# Shaping an antibody interface against an XRE family regulator

The target is an XRE family transcriptional regulator from Pseudomonadota. The site is largely helical, with nonpolar side chains set among charged and polar ones. The binder is an antibody Fv, and each chain is numbered sequentially.

Target sequence: MKQMTDGKIAHITPADGNIFADLGVAADEAQQLKQQAEQEAAQLLNLKRQLMNEIAGWIDEHHLKQAEVARRLHISRPRVSDVVNQKTSKFTLDALVLMLARLGKPVTLQVG

Starting design: VH: QVQLQESGPGLVKPSETLSLTCTVSGFSGTFTFWHWVRQAPGKGLEWLGVIVDGDDPNYNTPFTSRLTISVDTSKNQFSLKLSSVTAADTAVYYCARENITTDPHWGQGTLVTVSS VL: EIVLTQSPDFQSVTPKEKVTITCRASQSVYEDLHWYQQKPDQSPKLLIKHASLLVSGIPSRFSGSGSGTDFTLTINSLEAEDAATYYCQQDSSKIHTFGQGTKLEIK

Modelled complex:
């Protein structure tokens, strides 16, 4: 199996007609990789938002204050605020799944 | 309908304490974030601080020694006290409220002038 | 402190044109970047939350994009009522900050 080091980027060299053609090809590859990464990040964000919405819904349903939620979820008060405010970057999927389990709401997966 | 109304003296003397109250009509629910934001004439918005459910205040760094914010749920009041004011504290002061189910609602703002 | 730098500071725009306002953060704020509109003598109004989520009741000509440090607010077909000052705001940090504002005027 041939492993590409992406040494094409390391071939930064002279500006002529060949360099423009090479930059054009490299730009196309970079664009495709960027688009794929953006799609993957969006999928991850969507999953985190779904789990965080379930937690927020539980908090709202039970009319709990920050300190009580923090105690039940075994997280700090600032992290409770982060869940409610959809700060997805503050949490991993692991942490969100665990928080839901602590609320008696086990997560099951469906892979489409 | 949730409505926010800032109130307090429009004129405060230098070195004194600026005191404002934000009164909420139609308030219900818990786990609420209360913000104070100000805007000096002709300038941009400056966040002052937040308090969550009447507890856990967090102040913008320049104000940690002068600013106190608090909530009195029995009176539906959210308060700001800013001590040792100078002319630089002249601004329109806004309160804002958000919770789990709502985006931020802002009061109409109140102008406070610091002058002799 | 996370500094938000908007560009441009001011723009005079013809109705129905596309308008782009940028906001650059001094460090990553992830997707925790929000856009406000403020008309003279009015309170700020939230347009876009979490970089790209349009707030209910806001016209679809408004859209937002970006993550990390570089963000854009777009008005696809400017209406006369869109003349206002626009602010980006981050709440990724415990200390929230606003950009300096971008004033749009109708030509």
């Amino acid at each position: 199996m041939k492993q590409m080091t992406d040494g094409k980027i390391a071939h930064i060299t002279p500006a002529d007609g060949n360099i423009f053609a090479d930059l054009g090809v490299a730009a196309d590859e970079a664009q495709q990789l960027k688009q794929q990464a953006e799609q993957e990040a969006a999928q991850l964000l969507n999953l985190k938002r779904q789990l965080m919405n379930e937690i927020a819904g539980w908090i709202d349903e039970h009319h709990l204050k920050q300190a009580e939620v923090a105690r039940r979820l075994h997280i700090s008060r600032p992290r409770v605020s982060d869940v409610v405010n959809q700060k997805t970057s503050k949490f991993t999927l692991d942490a969100l799944v665990l928080m839901l389990a602590r609320l008696g709401k086990p997560v099951t997966l469906q892979v489409g | 309908q949730v409505q926010l109304q800032e109130s307090g003296p429009g004129l405060v003397k230098p070195s004194e304490t600026l005191s404002l109250t934000c009164t909420v009509s139609g308030f219900s629910g818990t786990f609420t974030f209360w913000h104070w934001v100000r805007q000096a004439p002709g300038k941009g918005l400056e966040w002052l601080g937040v308090i969550v459910d009447g507890d856990d205040p967090n102040y913008n760094t320049p104000f940690t020694s002068r600013l106190t914010i608090s909530v009195d749920t029995s009176k539906n009041q959210f308060s700001l006290k800013l001590s040792s004011v100078t002319a630089a504290d002249t601004a329109v002061y806004y309160c804002a409220r958000e919770n789990i189910t709502t985006d931020p609602h802002w009061g109409q703002g109140t102008l406070v002038t610091v002058s002799s | 402190e996370i500094v938000l730098t908007q560009s441009p500071d001011f723009q005079s725009v013809t109705p129905k044109e596309k308008v782009t306002i940028t906001c650059r953060a001094s460090q990553s704020v992830y997707e925790d970047l929000h856009w406000y509109q403020q008309k003279p003598d009015q309170s700020p109004k939230l347009l876009i939350k979490h970089a790209s989520l349009l707030v209910s009741g806001i016209p679809s000509r408004f859209s937002g994009s970006g993550s990390g440090t570089d963000f854009t607010l777009t008005i696809n077909s400017l209406e006369a009522e869109d003349a206002a000052t626009y602010y980006c705001q981050q709440d990724s940090s415990k200390i929230h900050t606003f950009g300096q504002g971008t004033k749009l005027e109708i030509k």

All structures and binding outcomes here are predictions from a scored model of the interface, not measurements. Each variant makes one substitution in the reference, the best design so far, which is initially the starting design.

## Light-chain CDR3 and the heavy-chain loops

What does light-chain D91L do?

Prediction: It is expected to reduce affinity greatly. Light-chain Asp91 lies against target Lys87 and forms a salt bridge with it. Leucine cannot pair with that charge, which may be why the variant has no reliable pose.

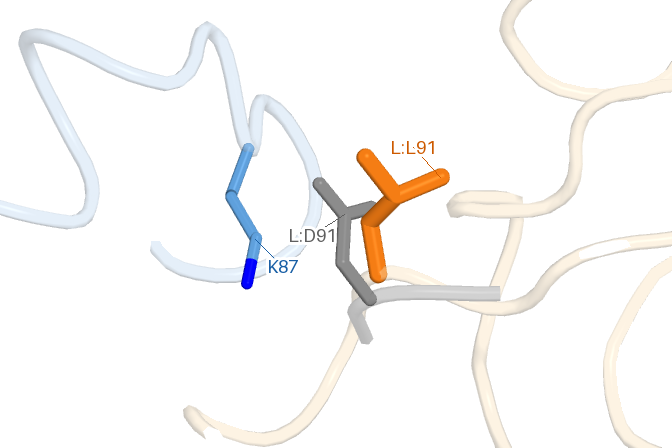
Light-chain D91L beside target Lys87, with the old side chain gray, the new one orange and target residues blue. The close-ups each come from a single predicted structure, whose polar contacts are dashed; the description keeps to bonds found in a majority of the models.

How does heavy-chain F33D fare?

Prediction: It is far inferior by the score. Heavy-chain Phe33, in CDR1, covers target Ser81, Val84 and Asn85. A small, charged aspartate is probably a poor replacement for that broad ring, and the binder's placement becomes uncertain.

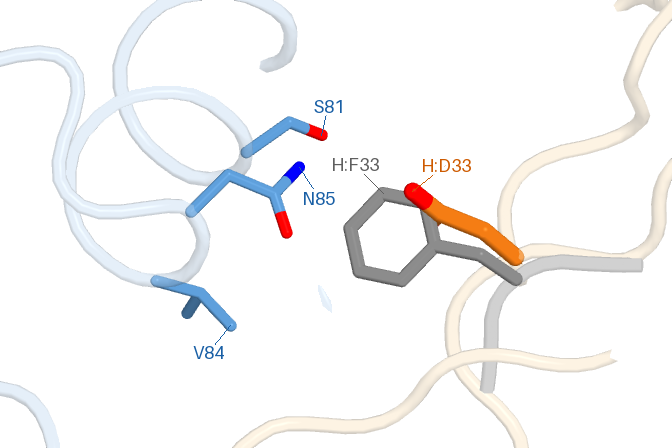
Heavy-chain F33D, overlaid on the reference pose, with target Ser81, Val84 and Asn85.

What about heavy-chain D56L?

Prediction: A large drop in affinity is expected. Heavy-chain Asp56, in CDR2, has no consistent target contact, yet the leucine variant cannot be placed with confidence. The contacts do not explain this result.

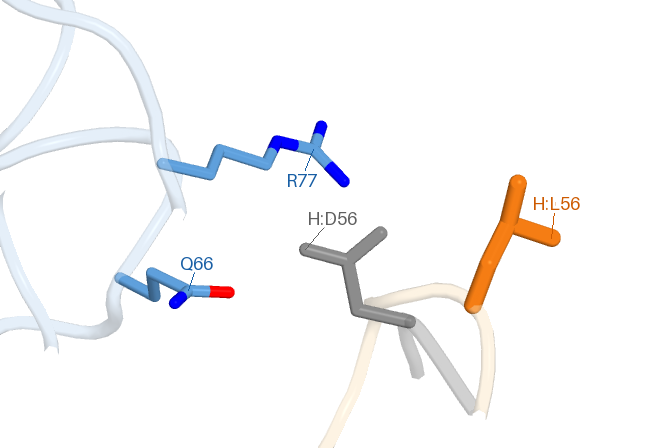
Heavy-chain D56L, overlaid on the reference pose, with target Gln66 and Arg77.

What follows from heavy-chain N99G?

Prediction: It is expected to enhance affinity, and it becomes the reference. Neither asparagine nor glycine keeps a target contact at this CDR3 position, so the benefit may be indirect. Glycine allows backbone angles that could help the loop settle.

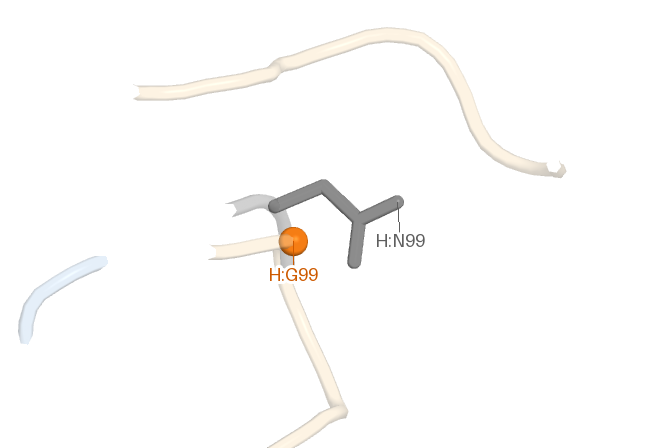
Heavy-chain N99G, with no target residue close enough to draw.

## Heavy-chain CDR1

With glycine carried forward, how does heavy-chain F31Y compare?

Prediction: By the score, it is far inferior. Heavy-chain Phe31 nestles among target Ile59, Lys65, Gln66, Val80 and Val84. Tyrosine adds a hydroxyl that this partly nonpolar pocket may accommodate poorly, though there is no dependable pose to inspect.

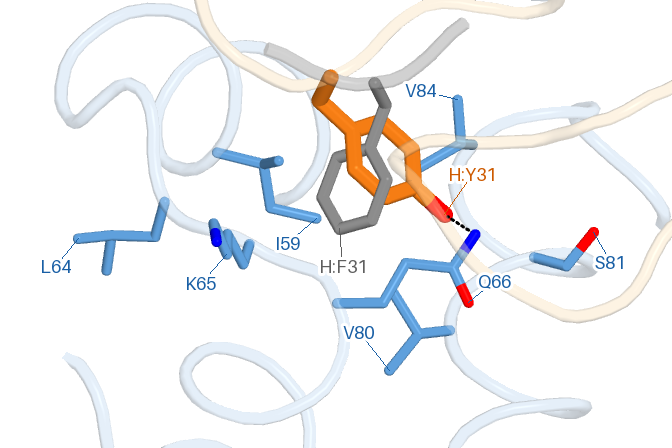
Heavy-chain F31Y with target Ile59, Lys65, Gln66, Val80 and Val84.

And heavy-chain F31P?

Prediction: This substitution is expected to reduce affinity sharply. Proline constrains the backbone and probably cannot reach target Ile59, Val80 and Val84 as phenylalanine does. No convincing bound arrangement emerges.

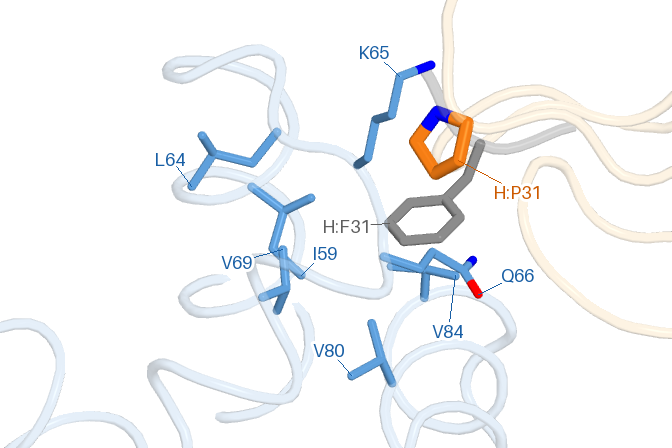
Heavy-chain F31P with target Ile59, Lys65, Gln66, Val80 and Val84.

## Light-chain CDR1 and CDR2

What happens with light-chain D32L?

Prediction: The variant is far inferior by the score. Light-chain Asp32 rests against target Lys87, whereas leucine leaves the pose unresolved. A negative side chain plausibly suits the lysine's surroundings even without a salt bridge.

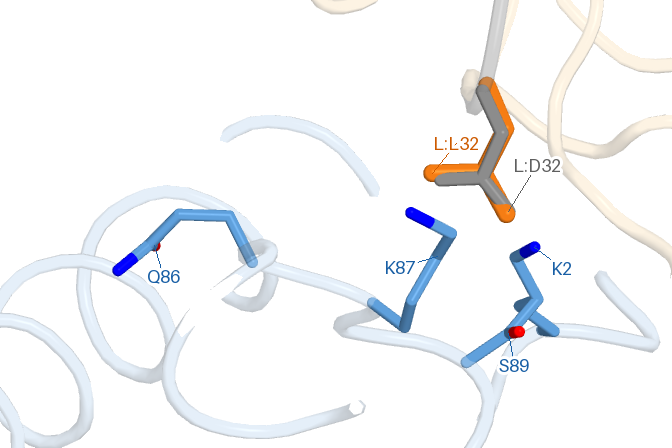
Light-chain D32L, overlaid on the reference pose, with target Gln86, Lys87 and Ser89.

Where does light-chain Y30G rank?

Prediction: Much lower affinity is expected. Light-chain Tyr30 leans on target Ser89. Glycine removes the side chain and may loosen the loop, and the binder no longer has a well-defined position.

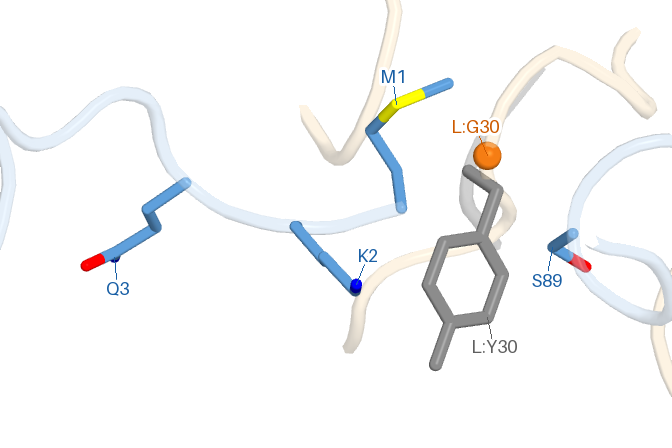
Light-chain Y30G with target Met1, Lys2, Gln3 and Ser89.

What is the effect of light-chain L53I?

Prediction: It is about level by the score, so the reference keeps leucine. Light-chain Leu53 sits against target Arg49, which isoleucine only grazes. The exact fit of this CDR2 contact appears to matter little.

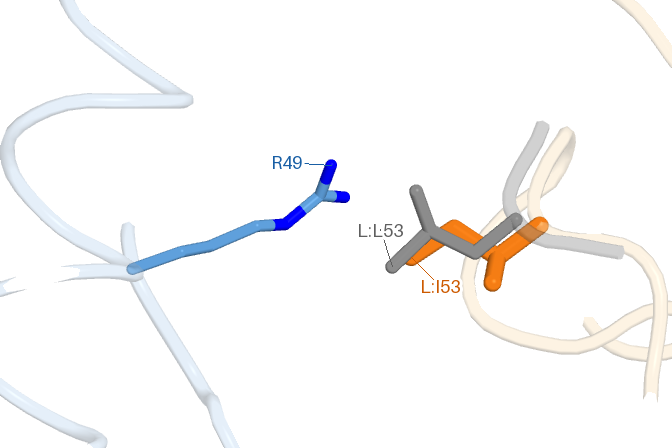
Light-chain L53I beside target Arg49.

How does light-chain Y30P do?

Prediction: It is expected to reduce affinity. Proline still meets target Ser89, as tyrosine does, so contact alone is not enough. Together with the glycine variant, this suggests that the larger aromatic surface is useful here.

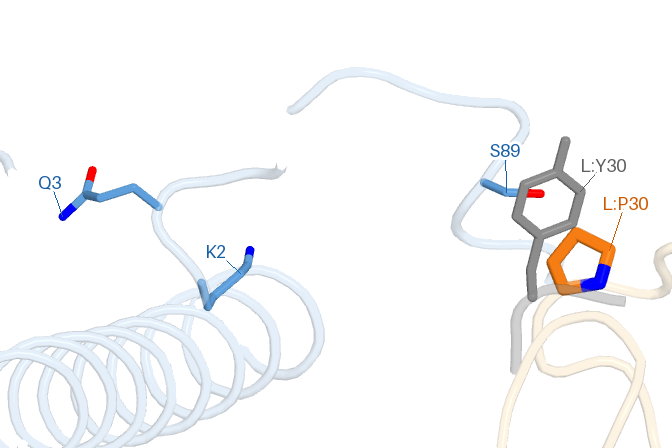
Light-chain Y30P with target Lys2, Gln3 and Ser89.

## The CDR3 loops

What comes of heavy-chain I100V?

Prediction: It is superior by the score and joins N99G in the reference. Heavy-chain Ile100 touches target Ala56, Ile59, Asp60 and Val84. Valine keeps the nonpolar partners and gives up Asp60, while neighboring heavy-chain Thr101 gains contact with target Ala56. The shorter side chain may let the loop sit more snugly.

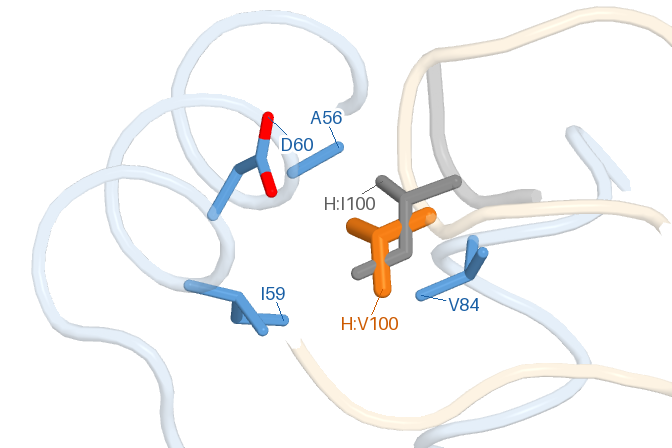
Heavy-chain I100V with target Ala56, Ile59, Asp60 and Val84.

How does light-chain D91E compare?

Prediction: It is expected to reduce affinity substantially. Light-chain Asp91 forms a salt bridge with target Lys87, but glutamate, despite having the same charge, yields no reliable pose. Since leucine also fares badly, the position seems to need a side chain that is both short and polar.

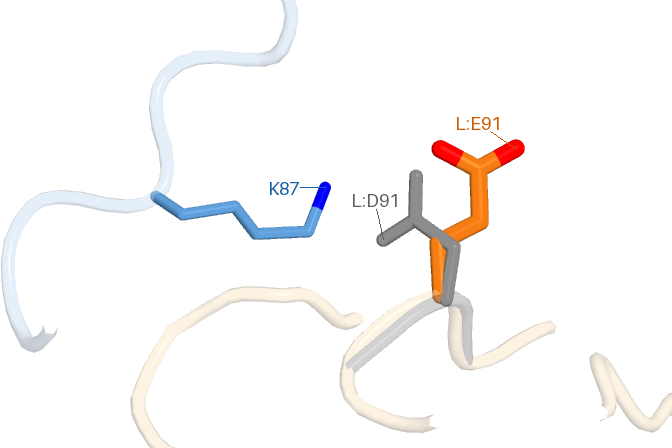
Light-chain D91E, overlaid on the reference pose, with target Lys87.

## Across the heavy-chain surface

What does heavy-chain D53S change?

Prediction: The result is far inferior by the score. In this reference, heavy-chain Asp53 in CDR2 forms a salt bridge with target Lys65, while serine makes no lasting contact. The pose shifts, separating heavy-chain Val100 from target Ile59 and heavy-chain Thr101 from target Ala56. The charge pair may therefore help orient the binder.

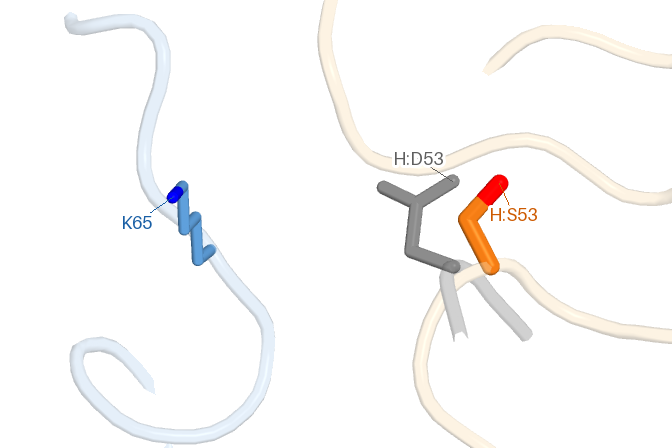
Heavy-chain D53S beside target Lys65.

How does heavy-chain F31Y fare with I100V present?

Prediction: It is again expected to reduce affinity greatly. This time tyrosine retains phenylalanine's partners and adds a hydrogen bond to target Gln66. However, heavy-chain Val100 loses target Ile59, and heavy-chain Thr101 loses both its contact with target Ala56 and its hydrogen bond to target Asp60. Making room for the hydroxyl apparently costs more than the new bond returns.

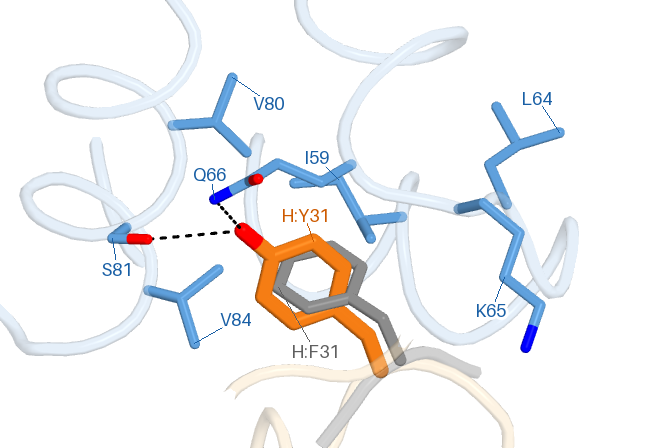
Heavy-chain F31Y among target Ile59, Lys65, Gln66, Val80 and Val84.

What about heavy-chain T101E?

Prediction: By the score, this variant is markedly inferior. Heavy-chain Thr101 fits against target Ala56 and Asp60, hydrogen bonding to the latter. Glutamate is longer and would likely repel that aspartate, which could explain why the pose becomes uncertain.

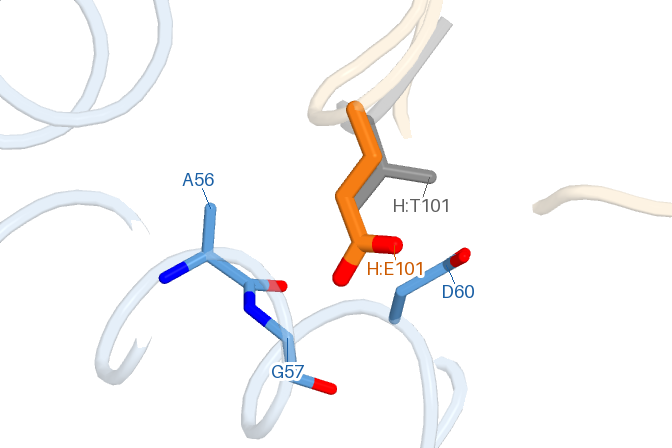
Heavy-chain T101E, overlaid on the reference pose, with target Ala56, Gly57 and Asp60.

What happens with heavy-chain E98K?

Prediction: It is expected to enhance affinity greatly and is carried into the reference. Heavy-chain Glu98, in CDR3, only brushes target Asn85, whereas lysine lies against it. Longer reach or the reversed charge may be responsible. The gain comes even though light-chain Asp91 loses its salt bridge to target Lys87.

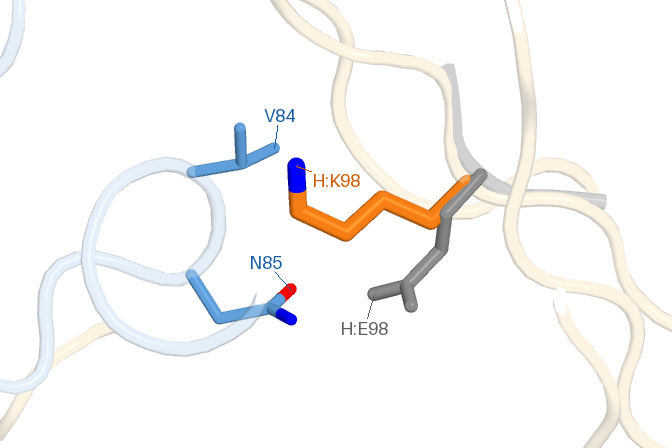
Heavy-chain E98K with target Val84 and Asn85.

Where does heavy-chain F31E rank?

Prediction: It is inferior by the score. Glutamate stays against target Lys65 and Gln66 and hydrogen bonds to the Gln66 backbone, but loses phenylalanine's contacts with target Ile59, Val80 and Val84. The polar bond seems not to compensate for that nonpolar packing.

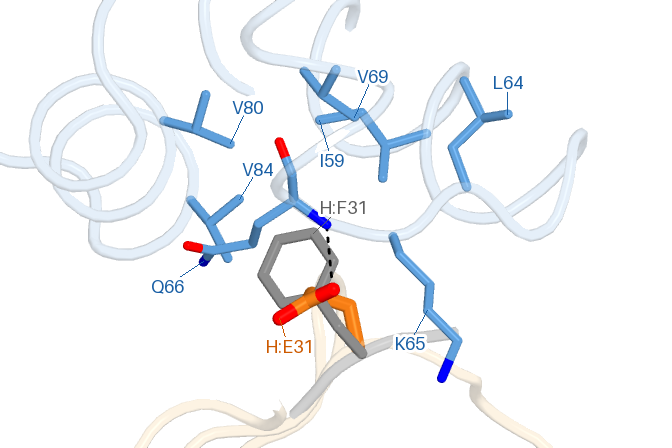
Heavy-chain F31E with target Ile59, Lys65, Gln66, Val80 and Val84.

## The whole interface

The best design combines heavy-chain N99G, I100V and E98K. It is far superior to the start by the score, and its interface is predicted with confidence.

Final design: VH: QVQLQESGPGLVKPSETLSLTCTVSGFSGTFTFWHWVRQAPGKGLEWLGVIVDGDDPNYNTPFTSRLTISVDTSKNQFSLKLSSVTAADTAVYYCARKGVTTDPHWGQGTLVTVSS VL: EIVLTQSPDFQSVTPKEKVTITCRASQSVYEDLHWYQQKPDQSPKLLIKHASLLVSGIPSRFSGSGSGTDFTLTINSLEAEDAATYYCQQDSSKIHTFGQGTKLEIK

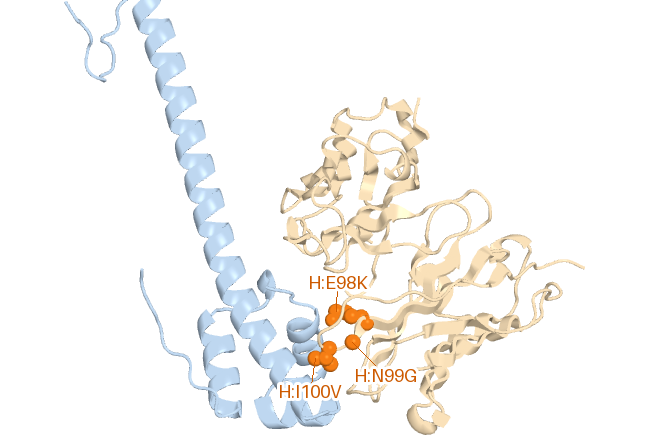
The final complex, with the target pale blue, the binder pale orange and heavy-chain E98K, N99G and I100V as orange spheres.

The predictions favor a nonpolar center in which heavy-chain Phe31, Phe33 and Val100 converge on target Val84. Phenylalanine outranks every alternative tried at heavy-chain position 31. In heavy-chain CDR3, they favor lysine at 98 against target Asn85, glycine at 99, compact valine at 100, and threonine at 101 to hydrogen bond with target Asp60.

On the light chain, the preferred residues are aromatic Tyr30 against target Ser89 and the short, acidic Asp32 and Asp91 beside target Lys87. In the final model, Asp91 holds that lysine through a backbone hydrogen bond. Heavy-chain Asp53 and Asp56 also look worth keeping, although neither is a steady contact there.

The predictions argue against removing the aromatic rings, swapping these aspartates for neutral or longer residues, and placing an acid against target Asp60. They also disfavor adding a hydrogen bond at the expense of packing on target Ile59 and its nonpolar neighbors.